# Shaping a minibinder against glutaredoxin

A methionine on one of glutaredoxin's helices offers a binder a flexible, greasy side chain, in a site that also holds a phenylalanine, threonines and charged residues.

The target is glutaredoxin: MTRVKIYSTGTCPICDKAKSLLTKWGVAYQEIRVDQDQAGLKEMMQVSNNARTVPQITIDEKWIGGFTELTELHMDGELDDLIESPD

The starting design is an 84-residue minibinder: SLAEMRDKIETLGNLLEVIIQNLDPNNHENRREAIQLAKELIDLIIEFKKFVRGLSSASDREMMRMIRRLQRKFVRLAKRVLRQ

Predicted structure:
């Protein structure tokens, strides 16, 4: 069961860094390529209040934000808390 | 621990790279702000380099304080840069 989603495109260096960090941290994620999946693009816009940039990240369908917000959660120790405390 | 500190330093480095890649001094609508952000970025790079050079002489407690300070500055700058 994958609790983390990353919305991305195929030519997105920031997305590549986000995926690399999630893998390094041992966090499983589902990638949604919004450049190949119009339903995925609509989903991204719904969960992110119409964000137009990638990456966008959700955890348990809750919008976290992008790369900056992901790194902030990790460095504050909150990412592990969110993953380990399912509601 | 040493592993936690190395991870935080690496994460800060990745955040800095993202800031650099996404800062465009030729931003059409906010050139004056883009120039200000670029100046702040340069100052932050200098601060980060000094921190990295001083790692061998700093205590664990000092390193963690500096990491937290740098984290706040990097995150604040990144949010301003990536919202353009």
């Amino acid at each position: 069961m994958t609790r983390v989603k990353i919305y991305s495109t195929g030519t997105c260096p920031i997305c590549d860094k986000a995926k690399s960090l999630l893998t390094k941290w041992g966090v499983a994620y589902q990638e949604i390529r919004v450049d190949q999946d119009q339903a995925g693009l609509k989903e991204m816009m719904q969960v992110s209040n119409n964000a137009r940039t990638v990456p966008q990240i959700t955890i348990d369908e809750k919008w976290i934000g992008g790369f900056t917000e992901l790194t902030e959660l990790h460095m504050d120790g909150e990412l592990d808390d969110l993953i380990e405390s399912p509601d | 621990s040493l592993a936690e500190m190395r991870d935080k330093i690496e994460t800060l480095g990745n955040l800095l790279e993202v800031i650099i890649q996404n800062l465009d001094p030729n931003n059409h609508e906010n050139r004056r702000e883009a120039i200000q952000l670029a100046k702040e970025l340069i100052d932050l790079i200098i601060e980060f380099k000094k921190f990295v050079r001083g790692l061998s002489s700093a205590s664990d407690r000092e390193m963690m304080r500096m990491i937290r300070r740098l984290q706040r500055k990097f995150v604040r700058l990144a949010k301003r840069v990536l919202r353009q």

The binder's first helix runs across the target from Met75 past Phe67 to Ile14, while its third helix meets target Thr68, Glu72, Met75 and Asp76. All structures and binding outcomes here are computed, and none has been measured. Each mutant is built on the running best and compared with it, beginning with the starting design.

1. What does A78Q do, putting glutamine where an alanine of the binder's third helix rests on target Thr68? The mutant comes out far behind in the prediction, with no reliable bound arrangement. The likely reason is that the helix passes too close to the threonine to admit a longer side chain.

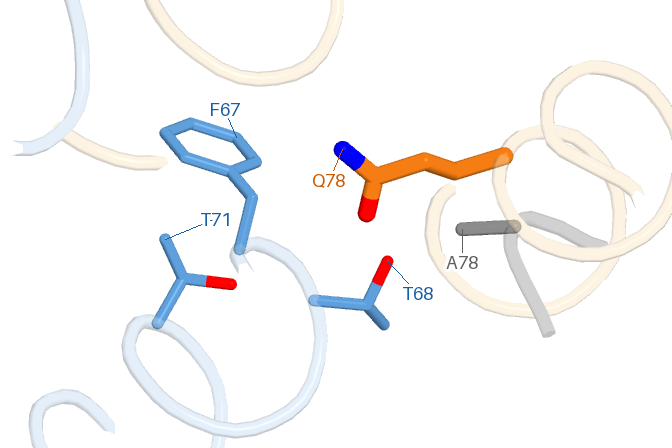
A78Q, with the old side chain gray, the new one orange, and target Phe67, Thr68 and Thr71 blue. Each close-up shows one of several predicted models, with close polar atoms joined by dashes; the description keeps to bonds found in a majority of the models.

2. Binder Leu15 lies against target Phe67 and Thr68, and binder Val75 against target Thr68 and Glu72; how does L15N/V75R fare? It falls far behind, and the prediction cannot place it with confidence. Both swaps make a greasy position polar, which probably spoils the packing, but their separate shares are unknown.

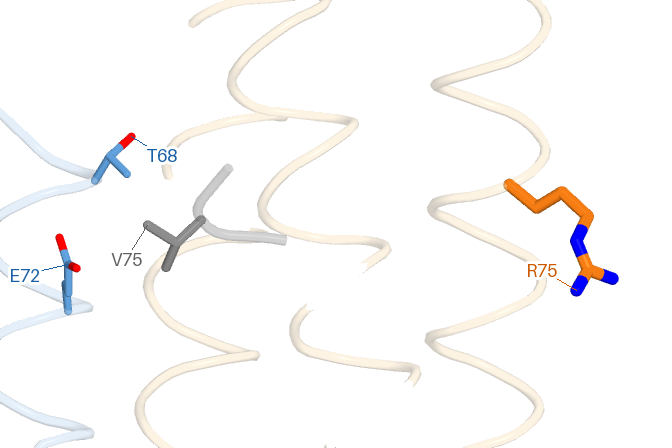
V75R laid onto the earlier design's pose, beside target Thr68 and Glu72.

3. What about L12M, at a first-helix leucine that touches target Met75? The prediction puts it level with the running best, so leucine stays. The new methionine only grazes target Met75, suggesting that a similar hydrophobic residue can serve here without close contact.

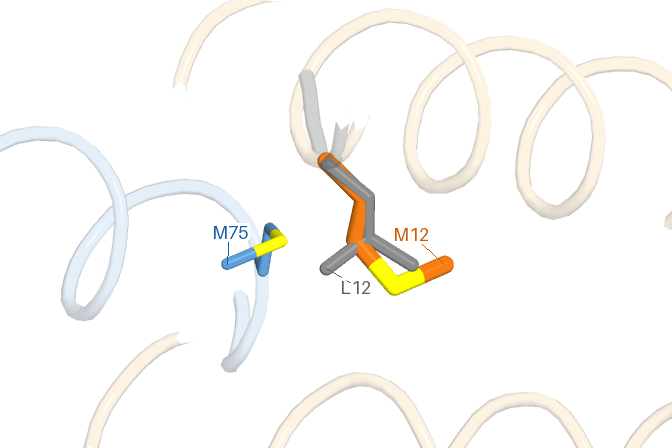
L12M beside target Met75.

4. Binder Val18 sits among target Ile14, Lys17 and Phe67, while binder Gln71 touches target Met75 and hydrogen-bonds to Asp76; what follows from V18L/Q71M? This pair lands far behind in the prediction and has no dependable pose. Leucine may overfill the valine's space, and methionine cannot replace the amide's hydrogen bond; either could be responsible.

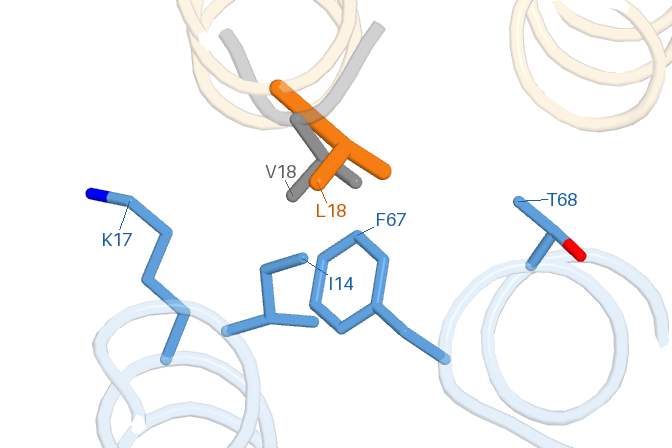
V18L among target Ile14, Lys17, Phe67 and Thr68.

5. And V18W alone, offering an aromatic ring to the valine's target neighbours Ile14, Lys17 and Phe67? Tryptophan comes out far behind, with no convincing complex predicted. A hollow that fits valine probably has no room for so large a ring, however hydrophobic.

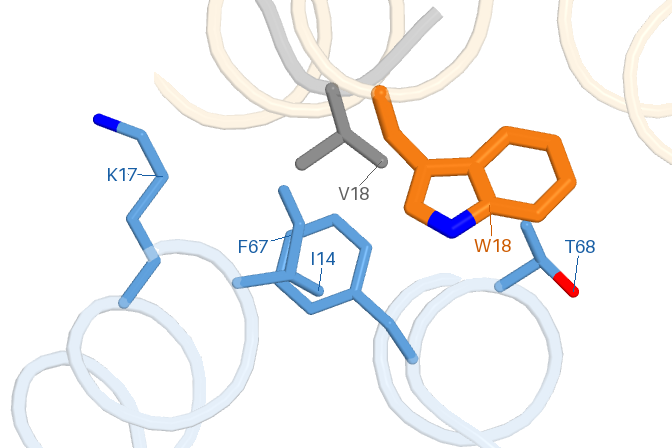
V18W with target Ile14, Lys17, Phe67 and Thr68.

6. How does E10D/V18S do, shortening the binder glutamate that pairs with target Lys24 and making that same valine small and polar? The prediction leaves it far behind. Binder Asp10 keeps the salt bridge, but Ser18 touches only target Phe67, losing Ile14 and Lys17. That lost packing is the likelier cause, although the swaps are not tested apart.

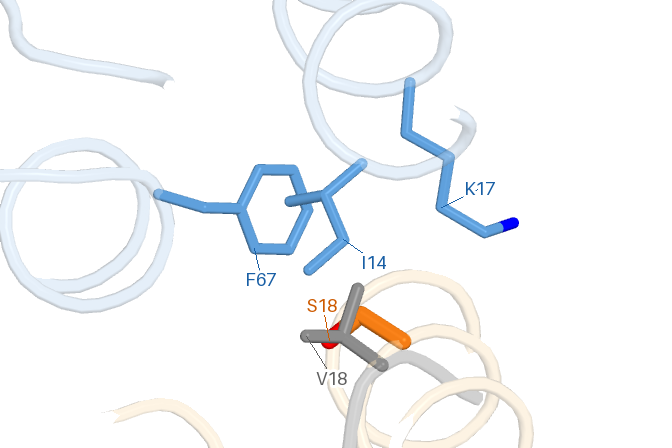
V18S near target Ile14, Lys17 and Phe67.

7. What happens with L12M/Q21A, changing the leucine on target Met75 and a first-helix glutamine that brushes target Pro13 and Lys17? The mutant comes out behind in the prediction. Binder Met12 skims target Met75 and Ala21 makes no lasting contact, while binder Leu15 gains target Thr71 and Met75. Since L12M alone is level, Q21A is the suspect, though its faint contacts hardly explain why.

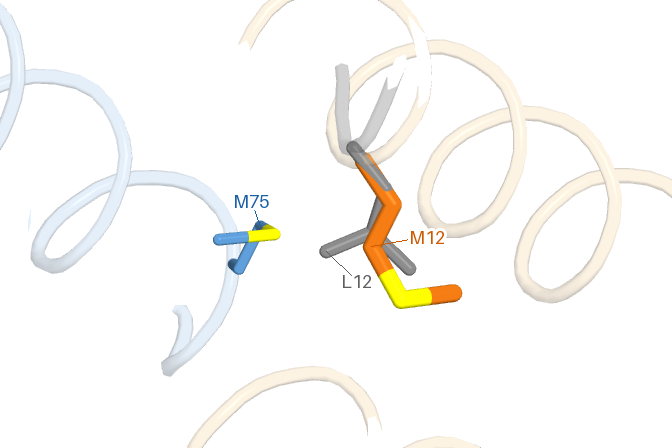
The L12M swap of this pair, next to target Met75.

8. Where does L12P leave the design, with proline replacing the leucine that meets target Met75? Far behind in the prediction, and without a trustworthy pose. Proline lacks the backbone hydrogen that a helix uses for bonding, so it probably distorts the binder's first helix.

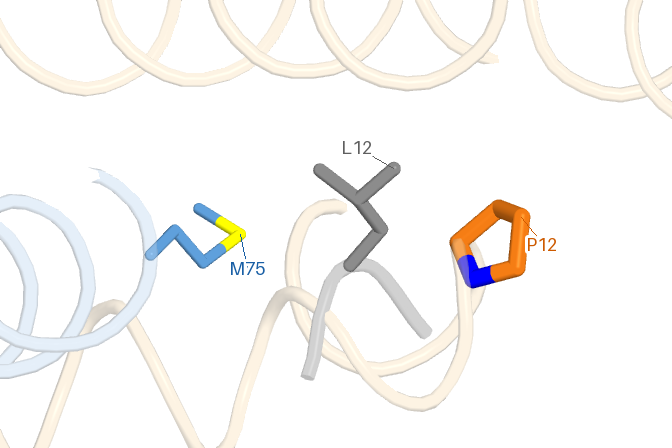
L12P laid onto the earlier design's pose, by target Met75.

9. What does Q71Y bring to the third-helix position that touches target Met75 and bonds to Asp76? Tyrosine comes out behind in the prediction. It lies against target Glu72 and Met75 and hydrogen-bonds to the Glu72 backbone, but the Asp76 bond is gone. Binder Lys8 shifts its bond from the backbone of target Met75 to that of His74, and binder Ala78 leaves target Thr68, suggesting that the ring displaces the binder.

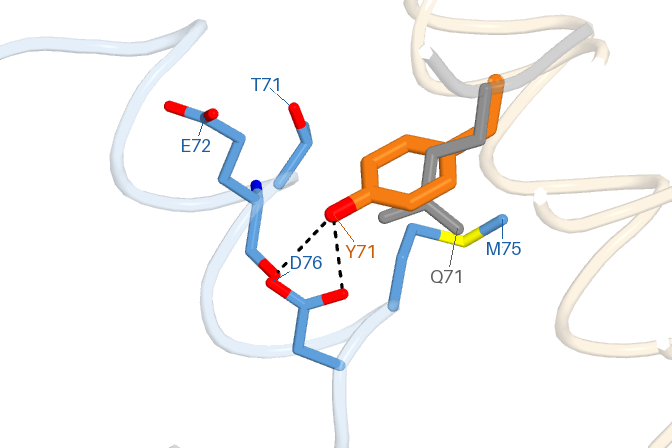
Q71Y with target Thr71, Glu72, Met75 and Asp76.

10. What if A78G removes the binder methyl group resting on target Thr68? This mutant comes out far ahead in the prediction and becomes the running best. The Gly78 backbone now hydrogen-bonds to that threonine, binder Lys79 reaches target Glu69, and binder Gln84 meets target Trp63. Glycine usually costs a helix some stability, but here a closer approach seems to outweigh the cost.

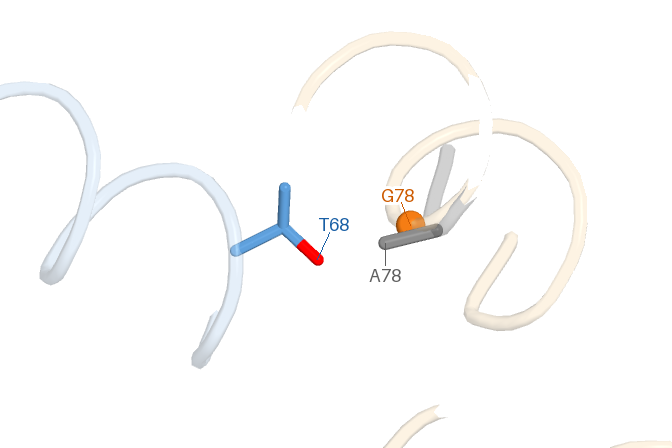
A78G facing target Thr68.

11. With Gly78 carried forward, what does Q71G do at the glutamine that meets target Met75 and Asp76? The prediction places it behind. Binder Gly71 scarcely reaches target Met75 and has no bond to Asp76. Binder Leu15 gains target Thr71, but the Gly78 bond and Gln84 contact vanish, so the glutamine at 71 may help position the whole third helix.

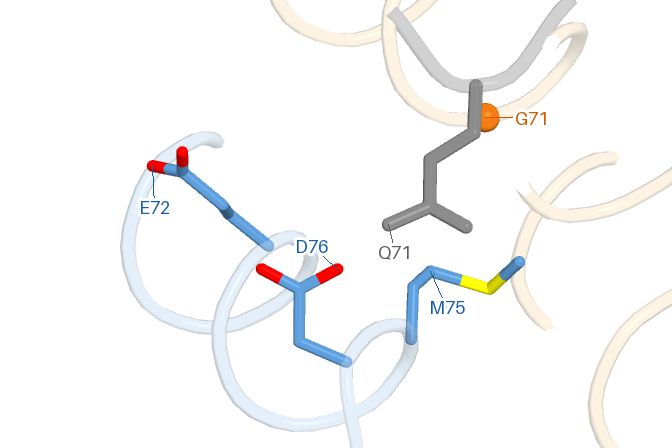
Q71G opposite target Glu72, Met75 and Asp76.

12. Binder Lys8 now only brushes target Met75, and Leu15 still rests on target Phe67 and Thr68; how does K8Q/L15Y compare? It ends far behind in the prediction. Binder Gln8 touches target Met75 and bonds to its backbone, while Tyr15 keeps the leucine's partners and bonds to target Thr68. Yet binder Gln71 and Gly78 lose their hydrogen bonds, and Lys79 leaves target Glu69, perhaps because tyrosine crowds the third helix.

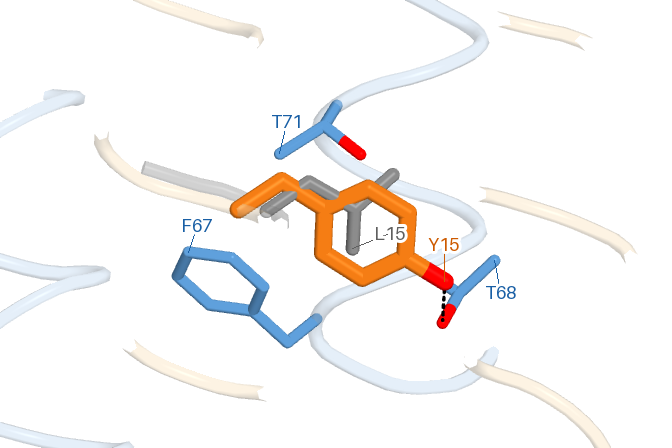
L15Y against target Phe67, Thr68 and Thr71.

13. Binder Asp7 touches and hydrogen-bonds to target His74, and binder Glu10 pairs with target Lys24; what comes of D7M/E10D? The pair comes out ahead in the prediction, and both swaps join the running best. Binder Met7 lies across target His74 and Met75, while Asp10 has no persistent partner. Binder Leu82 gains target Phe67 as Gln84 leaves target Trp63. Added hydrophobic packing plausibly repays the lost polar contacts, but neither swap can be credited alone.

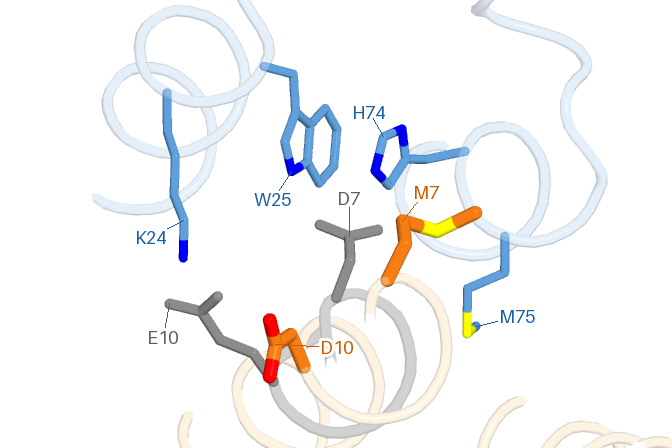
D7M/E10D with target Lys24, Trp25, His74 and Met75.

14. In this running best, binder Lys8 leans on target Met75 and bonds to its backbone; what does K8R change? Arginine comes out behind in the prediction. It keeps the backbone bond, but neither it nor binder Met7 nestles against target Met75. Its broader tip may disturb the local packing.

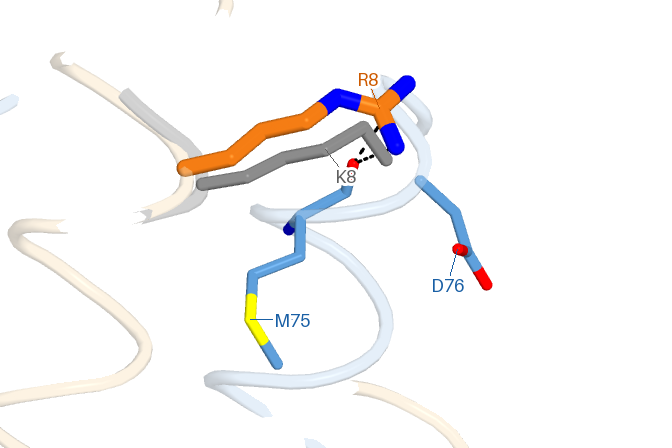
K8R near target Met75 and Asp76.

15. What about K8R/L12M, changing both that lysine and the leucine that shares target Met75 with it? The prediction has this mutant about level, and the running best stands. Binder Arg8 keeps the lysine's contacts and adds a salt bridge to target Asp76, while Met12 only grazes target Met75. The flexible methionine may give arginine room that leucine does not.

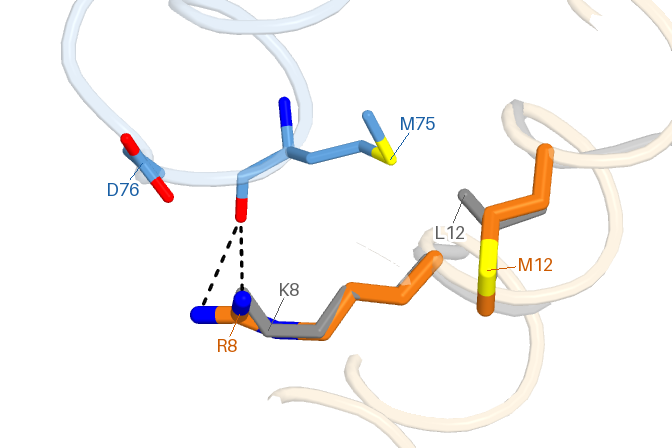
K8R/L12M around target Met75 and Asp76.

16. How does K8R/D10E fare, swapping the lysine on target Met75 and lengthening the binder's unpartnered aspartate? It finishes behind in the prediction. Binder Glu10 regains its salt bridge to target Lys24 and Arg8 keeps the lysine's contacts, but binder Met7 again loses target Met75. As K8R alone also trails, the restored bridge apparently does not offset the arginine.

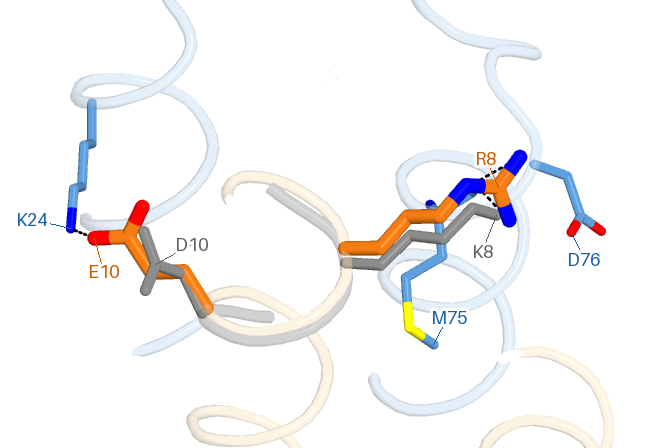
K8R/D10E with target Lys24, Met75 and Asp76.

17. Binder Leu12 touches target Met75, while binder Lys79 lies along target Thr68 and Glu69 and pairs with Glu72; what does L12T/K79R do? The mutant drops far behind, and the prediction finds no secure placement. Threonine is shorter, more polar and less suited to helices than leucine, and arginine may crowd the third helix's close approach. Either or both could matter.

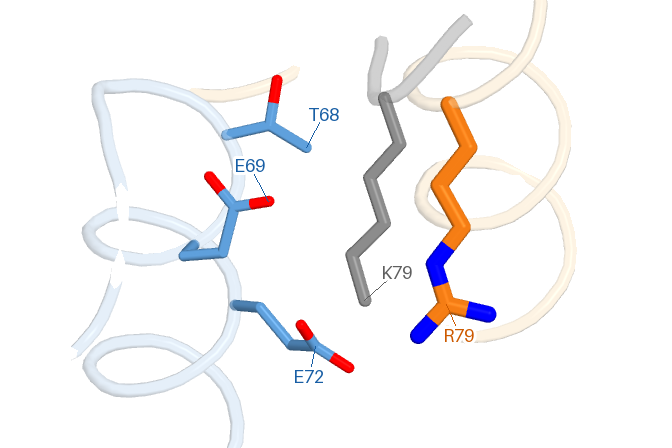
K79R laid onto the earlier design's pose, by target Thr68, Glu69 and Glu72.

18. What results from L15F/V18I, enlarging the binder leucine on target Phe67 and Thr68 and the valine among target Ile14, Lys17 and Phe67? In the prediction it comes out far behind. Both positions keep their partners, and Phe15 adds target Thr71. However, binder Met7 leaves target His74 and Met75 for Trp25, which binder Thr11 also meets, and Gly78 loses its bond. The extra bulk probably tilts the binder.

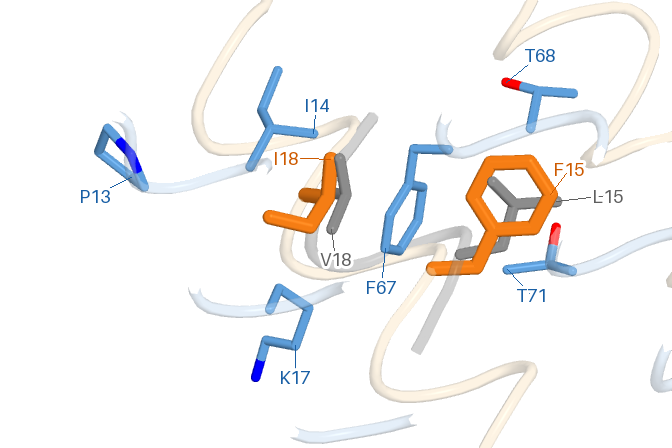
L15F/V18I among target Pro13, Ile14, Lys17, Phe67, Thr68 and Thr71.

The best design overall is mutant 13, which carries D7M/E10D/A78G and comes out far ahead of the start in the prediction, with a confidently modelled interface.

Its sequence is: SLAEMRMKIDTLGNLLEVIIQNLDPNNHENRREAIQLAKELIDLIIEFKKFVRGLSSASDREMMRMIRRLQRKFVRLGKRVLRQ

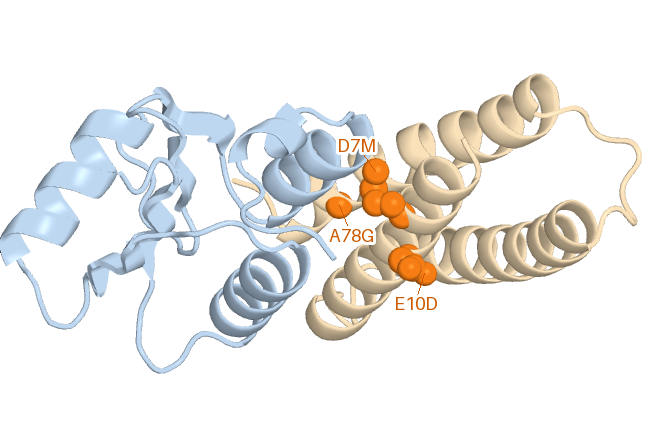
The whole final complex, with the target pale blue, the binder pale orange and the side chains that differ from the start as orange spheres.

Against this target, the predictions favor a close fit made with modest side chains. On the binder's first helix, that means Leu15 over target Phe67 and Thr68, and Val18 among target Ile14, Lys17 and Phe67. Every mutant that alters either falls far behind, though only V18W is tested alone. Binder Met7, Lys8, Thr11 and Leu12 surround target Met75 with largely nonpolar surface, and methionine is tolerated at position 12. Binder Asn14 and Glu17, never varied, supply polar partners for target Lys17, while a salt bridge to target Lys24 appears dispensable.

On the third helix, the predictions favor glycine at 78, whose backbone reaches target Thr68, and glutamine at 71, which bonds to target Asp76. Binder Val75 and Lys79, changed only in paired swaps, meet target Glu72. The things to avoid appear to be bulk at 15, 18 or 78, small polar residues in place of the central hydrophobic ones, proline within the first helix, and arginine at 8 alongside Leu12. A new contact is best judged by what it displaces, since several mutants gain one locally, lose others elsewhere and come out behind in the prediction.